Fitting a nanobody to a charged helical surface

A surface that mixes acidic, basic and nonpolar side chains poses a difficult problem, because a binder must repay each charged group for the water it displaces. The target here, a bacterial nitrogen fixation protein, presents such a surface on its helices and adjoining loops.

Target sequence: MADLTCPSARAAPGAKLIGTLGADGRVKPLRTPLEVDADFIARAKRQGEPEARMRFAAPCAQGGCGHWTGQACGLIDRVLDHIATLPQDVRAKTLPPCTIRGDCRWYHQTGAEACRSCDLVVRLPAEPVAAE

Starting nanobody (VHH): QVQLVESGGGLVQAGGSLRLSCAASGITIKYVRMAWYRQDPGKQRALVARIYRSGSTDYDDSVKGRFTISRDNAKNTVHLQMNSLKPEDTAVYYCNAMDYRDSREYWGQGTQVTVSS

Numbering runs sequentially along each chain and follows no antibody scheme. All structures and effects on binding are computational judgments of a predicted interface, not measurements. Each candidate is built on and compared with the best design so far, called the reference. Replaced residues always belong to the binder, and their contact partners to the target.

The first candidate has methionine in place of Ser54 in CDR2, and arginine in place of both Tyr100 and Ser103 in CDR3. Ser54 hydrogen-bonds to Thr69 and Asp77, Tyr100 lies against Leu80 and bonds to Asp81, and Ser103 bonds to Arg91. The candidate outperforms the start in silico and becomes the reference. Met54 rests on Asp77 and keeps a backbone bond to it. Arg100 forms salt bridges with Asp77 and Glu113, while Arg103 bonds to the backbone of Ala84, Leu86 and Gln88, despite the like charge of Arg91 nearby. Binder Arg50 loses its bridge to Asp81. The arginines plausibly suit these carboxylates and backbone carbonyls, but no replacement can be credited alone.

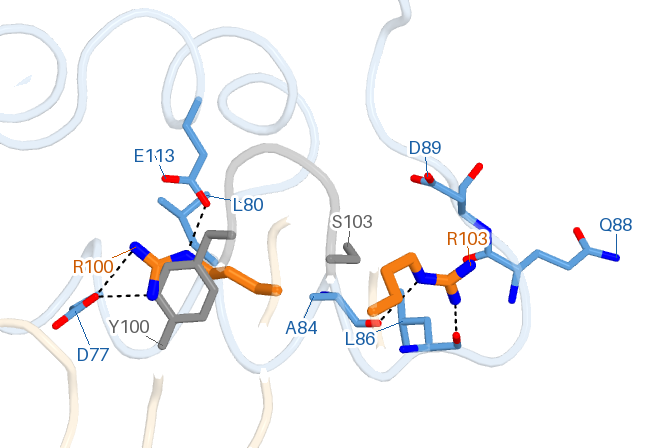
Arginine in place of Tyr100 and Ser103, with old side chains gray, new ones orange, and target residues including Asp77, Ala84 and Glu113 blue. Only one of the repeated predictions is pictured each time, with dashes for its possible hydrogen bonds; some don't hold up in repeat predictions, and the text doesn't count them.

Next come tyrosine in place of Arg33 in CDR1, threonine in place of Asp58 in CDR2, and histidine in place of Arg103. Arg33 pairs with Asp81, Asp58 pairs with Arg78, and Arg103 holds the target backbone. This set is predicted to weaken binding greatly and is dropped. No reliable arrangement of the complex emerges, perhaps because several polar anchors disappear together.

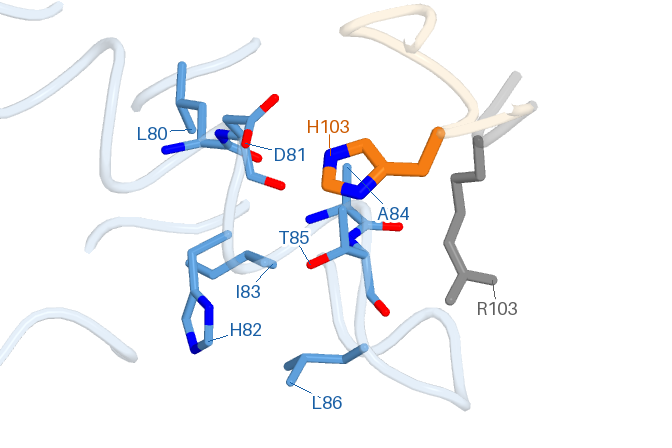
Histidine in place of Arg103, laid onto the reference pose near target Ile83, Ala84 and Leu86.

Histidine in place of Tyr52 changes a CDR2 ring that lies against Asp77, Arg78 and Asp81. The result is a better predicted binder and the new reference. His52 still touches Arg78 and Asp81 and adds a hydrogen bond to the latter, suggesting that a smaller polar ring fits well here. Elsewhere, binder Arg53 gains a salt bridge to Asp77, and binder Arg33 loses its bridge to Asp81.

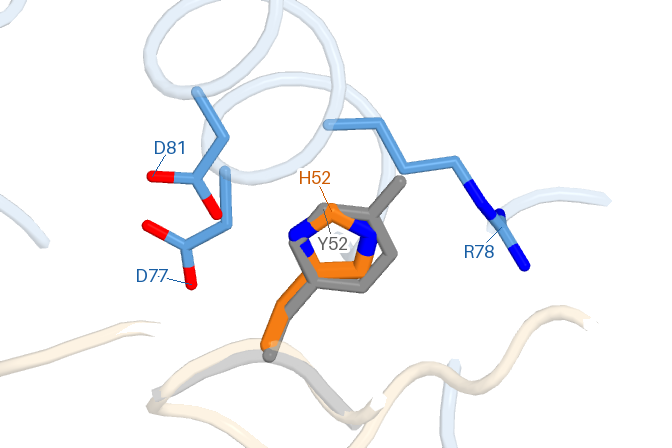
Histidine in place of Tyr52, with target Asp77, Arg78 and Asp81.

Another candidate puts tyrosine in place of Ser56, which grazes Thr69, Gly74 and Arg78 from CDR2, and threonine in place of Met98, which rests on Asp81 and Ala84 from CDR3. It underperforms badly in silico and is discarded. Its position on the target is uncertain, and either crowding at 56 or lost packing at 98 could be responsible.

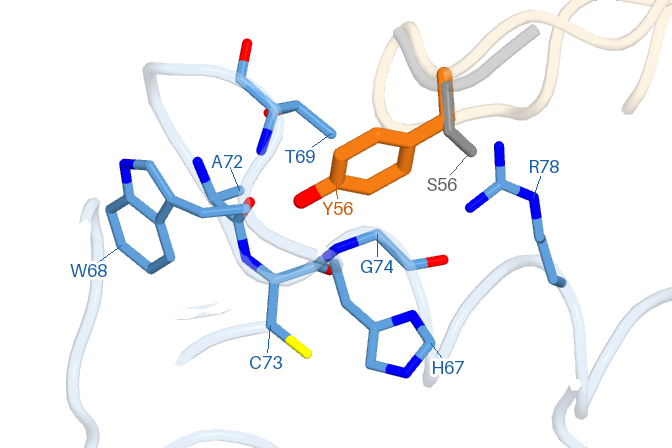
Tyrosine in place of Ser56, overlaid on the reference near target Thr69, Gly74 and Arg78.

Leucine in place of Ser56 alters that glancing contact alone. It is expected to reduce affinity sharply, so serine stays. No dependable complex is found, which suggests that a lightly touching residue may still have little room to grow.

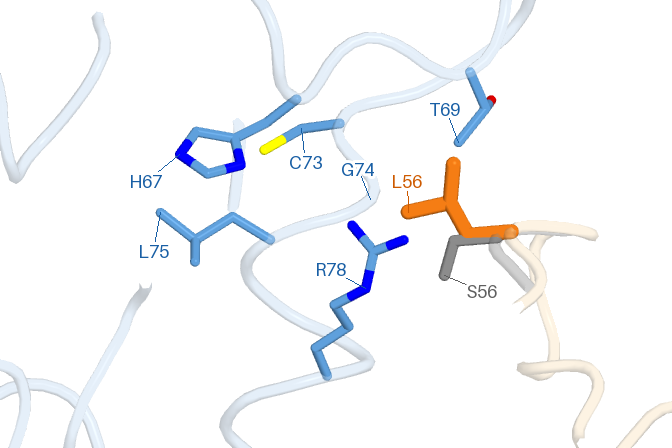
Leucine in place of Ser56, overlaid on the reference near target Thr69, Gly74 and Leu75.

Tyrosine in place of both His52 and Arg100 comes with threonine in place of Asp58. His52 bonds to Asp81, Arg100 now bridges Asp77, Asp81 and Glu113, and Asp58 pairs with Arg78. This is a far poorer predicted binder, and the reference stands. The nanobody cannot be placed with confidence, probably reflecting the loss of charge pairs from both loops.

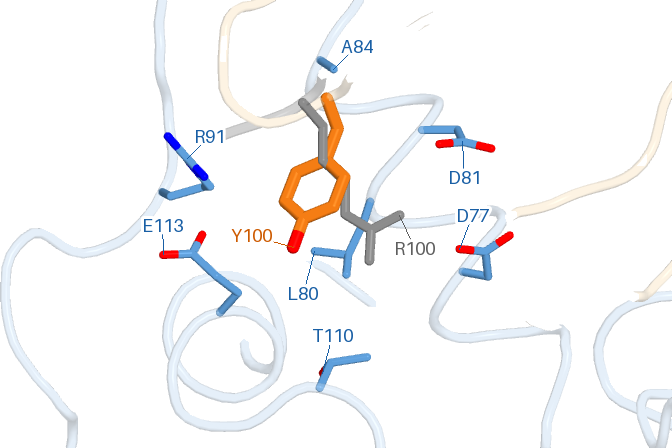
Tyrosine in place of Arg100, with target Asp77, Asp81 and Glu113.

In CDR3, tryptophan in place of Arg101 accompanies tyrosine in place of Arg103. Arg101 makes a backbone hydrogen bond with Arg91, and Arg103 bonds to the backbone of Ile83, Ala84, Leu86 and Pro87. The pair is predicted to weaken binding severely and is not kept. No trustworthy contacts result, but a neutral ring may substitute poorly for arginine where the target helix ends and exposes its carbonyls.

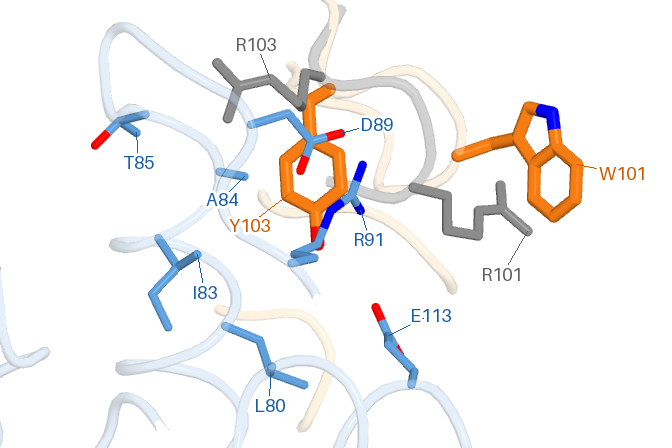
Tryptophan in place of Arg101 and tyrosine in place of Arg103, overlaid on the reference near target Ala84, Asp89 and Arg91.

The same backbone contacts are at stake with aspartate in place of Arg101 and isoleucine in place of Arg103. This candidate underperforms by a wide margin in silico, and both arginines remain. Its binding geometry is unresolved. Isoleucine's side chain cannot donate hydrogen bonds, though the charge reversal at 101 may also matter.

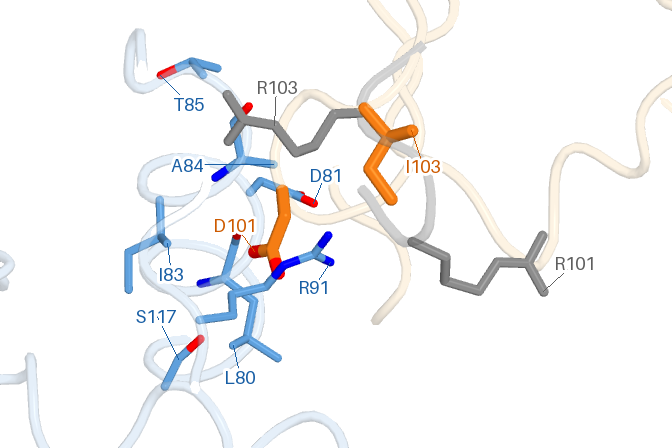
Aspartate in place of Arg101 and isoleucine in place of Arg103, overlaid on the reference near target Ile83, Ala84 and Arg91.

Glutamate in place of Ser56, beside target Gly74, is combined with lysine in place of Arg100, the partner of the acidic cluster. Affinity is expected to fall steeply, and neither is retained. No clear docking emerges. Lysine keeps the charge but may not span the carboxylates as arginine does, or the longer residue at 56 could account for the loss alone.

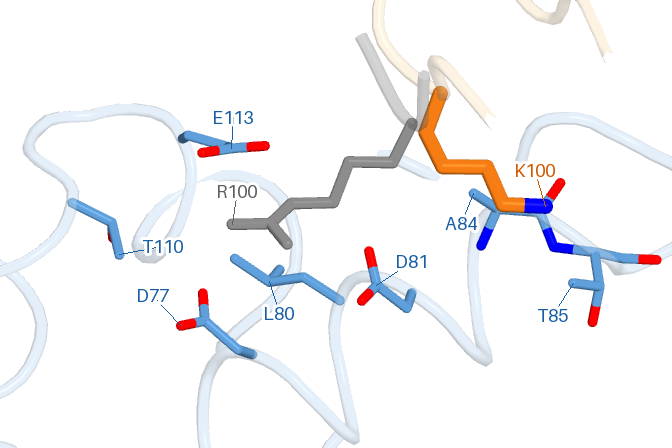
Lysine in place of Arg100, overlaid on the reference near target Asp77, Asp81 and Glu113.

Lysine in place of Asp58 changes the residue paired with Arg78. It makes a much poorer predicted binder, so aspartate stays. The complex has no settled arrangement, consistent with an attraction turned into a repulsion.

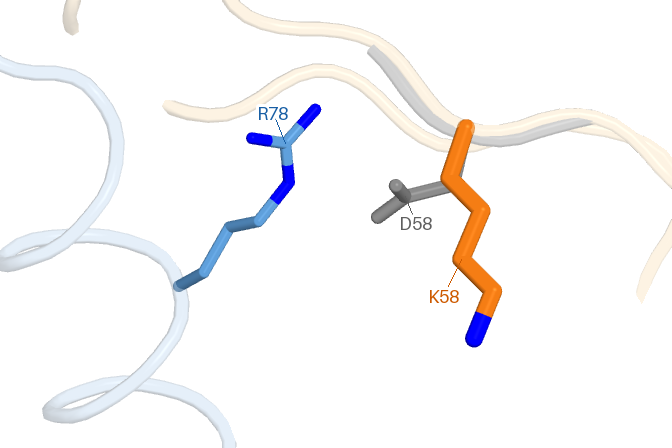
Lysine in place of Asp58, overlaid on the reference beside target Arg78.

The next candidate carries leucine in place of Met98, which contacts Asp81 and Ala84, and threonine in place of Arg104, a CDR3 residue with no lasting partner. It is predicted to strengthen binding and becomes the reference. Leu98 touches the same residues and Thr104 also lacks a steady partner, so the contacts do not explain the gain.

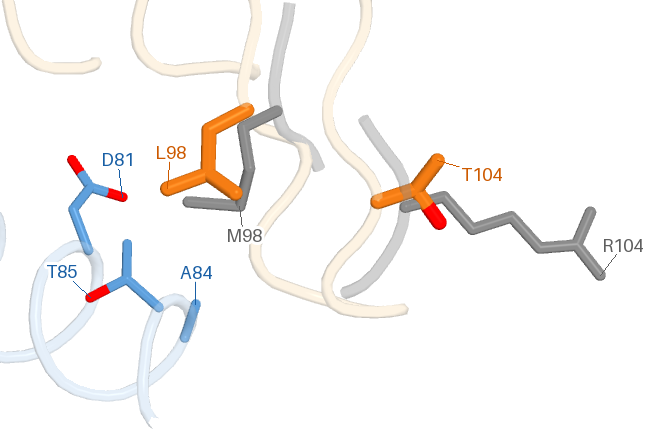
Leucine in place of Met98 and threonine in place of Arg104, with target Asp81, Ala84 and Thr85.

Glutamine in place of Glu105 neutralizes another CDR3 residue without a regular partner. Predicted binding is essentially unchanged, and the reference stands. Gln105 only brushes Thr85, apparently too peripheral a contact to matter.

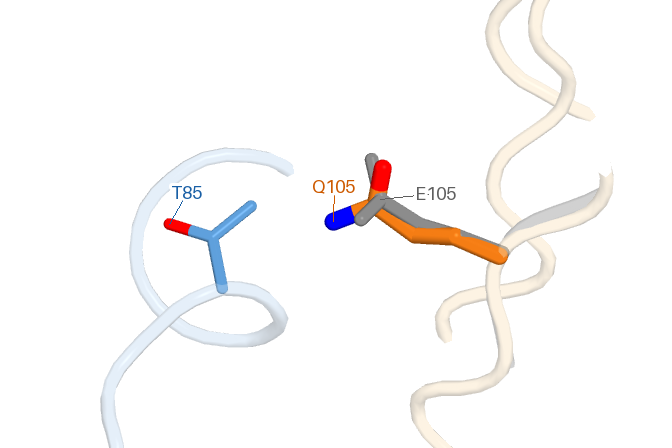
Glutamine in place of Glu105, with target Thr85.

Phenylalanine in place of Arg50 alters a CDR2 residue that no longer holds the target steadily. The candidate underperforms heavily in silico and is set aside. Phe50 finds no partner either, but the nanobody shifts, and binder Arg53, Thr57 and Arg101 lose their hydrogen bonds with Gln109, Arg78 and Arg91, respectively. Arg50 may therefore support the interface indirectly.

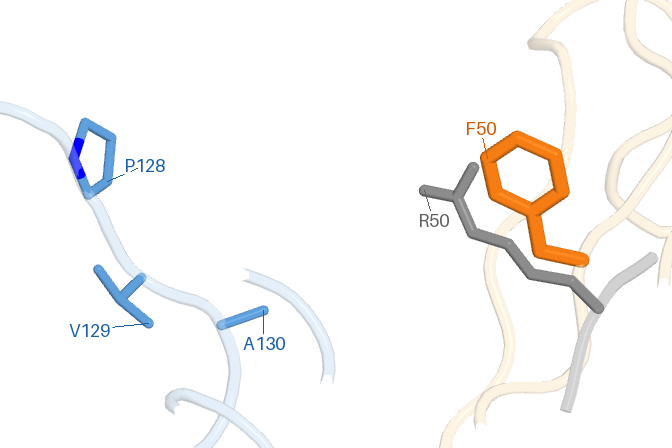
Phenylalanine in place of Arg50, with target Pro128, Val129 and Ala130.

Aspartate in place of Ser56 brings a short acid to the light contact with Thr69, Gly74 and Arg78. It is expected to reduce affinity greatly and is dropped. No reliable complex forms in the prediction. Since leucine fares similarly, limited space is a likelier explanation than charge alone.

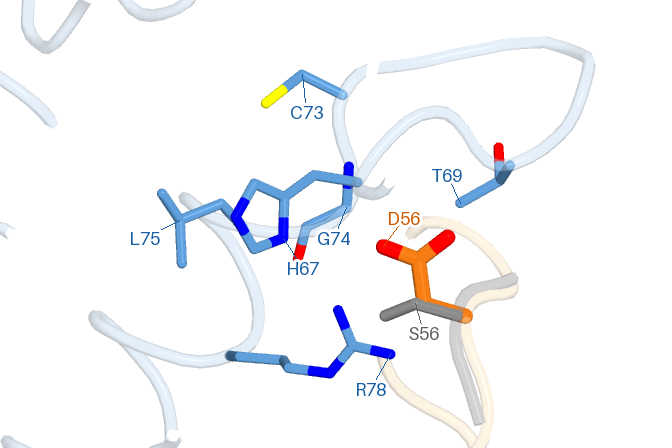
Aspartate in place of Ser56, overlaid on the reference near target Thr69, Gly74 and Arg78.

A further candidate has alanine in place of His52, histidine in place of Ser56 and tryptophan in place of Arg101. The old residues respectively bond to Asp81, skim Gly74 and make a backbone bond with Arg91. Predicted binding is far weaker, leaving the reference as it is. The placement is doubtful, and the lost ring at 52 cannot be separated from added bulk elsewhere.

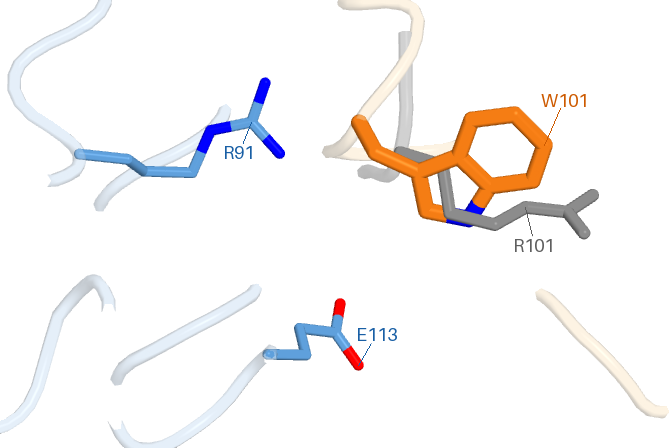
Tryptophan in place of Arg101, overlaid on the reference near target Arg91 and Glu113.

Histidine in place of Arg103 now appears alone, where arginine lies against Ala84 and Asp89 and bonds to the Leu86 backbone. It is a far poorer predicted binder, so arginine stays. No convincing interface is found, and histidine, shorter and mostly neutral, probably cannot reproduce those interactions.

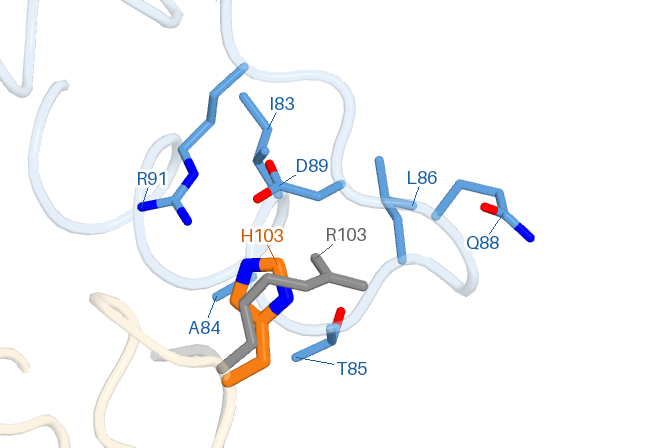
Histidine in place of Arg103, overlaid on the reference near target Ala84, Leu86 and Asp89.

Tyrosine in place of Asp58 exchanges the salt-bridge partner of Arg78 for an aromatic ring. It is predicted to weaken binding drastically and is not adopted. The geometry is undetermined, but together with the lysine result this suggests that the carboxylate itself matters.

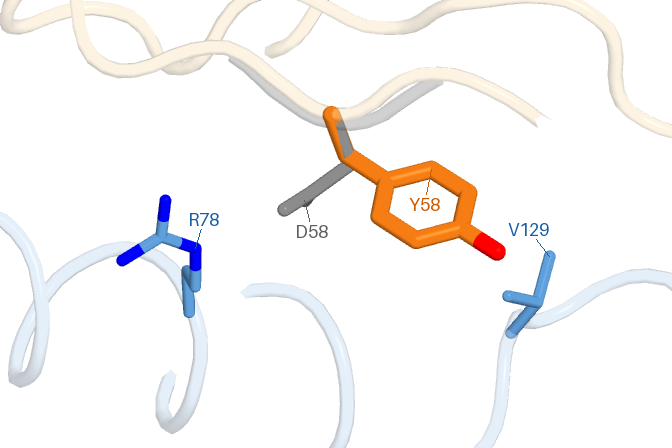
Tyrosine in place of Asp58, overlaid on the reference near target Arg78 and Val129.

Glutamine in place of His52 and methionine in place of Arg100 alter the ring against Arg78 and Asp81 and the side chain bridging the acidic cluster. The candidate underperforms severely in silico and is discarded. It has no well-defined position, plausibly because methionine cannot form salt bridges, though glutamine may contribute.

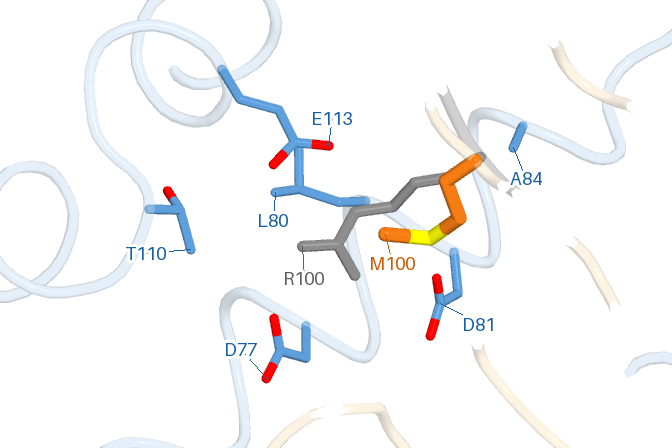
Methionine in place of Arg100, overlaid on the reference near target Asp77, Asp81 and Glu113.

The best design overall carries His52, Met54, Leu98, Arg100, Arg103 and Thr104. It is a far better predicted binder than the start, with an interface modelled at moderate confidence.

Final sequence: QVQLVESGGGLVQAGGSLRLSCAASGITIKYVRMAWYRQDPGKQRALVARIHRMGSTDYDDSVKGRFTISRDNAKNTVHLQMNSLKPEDTAVYYCNALDRRDRTEYWGQGTQVTVSS

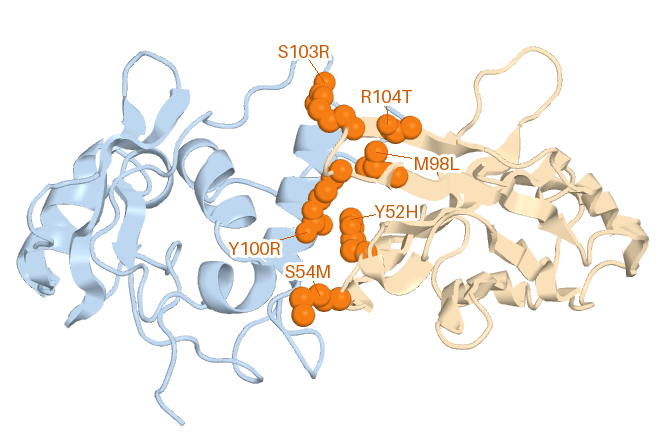
The whole final complex, with the target pale blue, the binder pale orange, and side chains that differ from the start as orange spheres.

The predictions favor a binder that answers this target's charges locally. They call for an acid at binder position 58 facing target Arg78, a compact hydrogen-bonding ring at 52 against Asp81, and arginine at 103 reaching the backbone at the helix end. Arginine at 100, spanning Asp77, Asp81 and Glu113, also appears central, and nonpolar side chains at 54 and 98 cover Ala72 and Ala84, although none of these is tested alone. The predictions also favor keeping a small serine at 56 and arginine at 50, despite their scant contact with the target. They disfavor enlarging position 56 or giving up the charged side chains at 50, 58 and 103.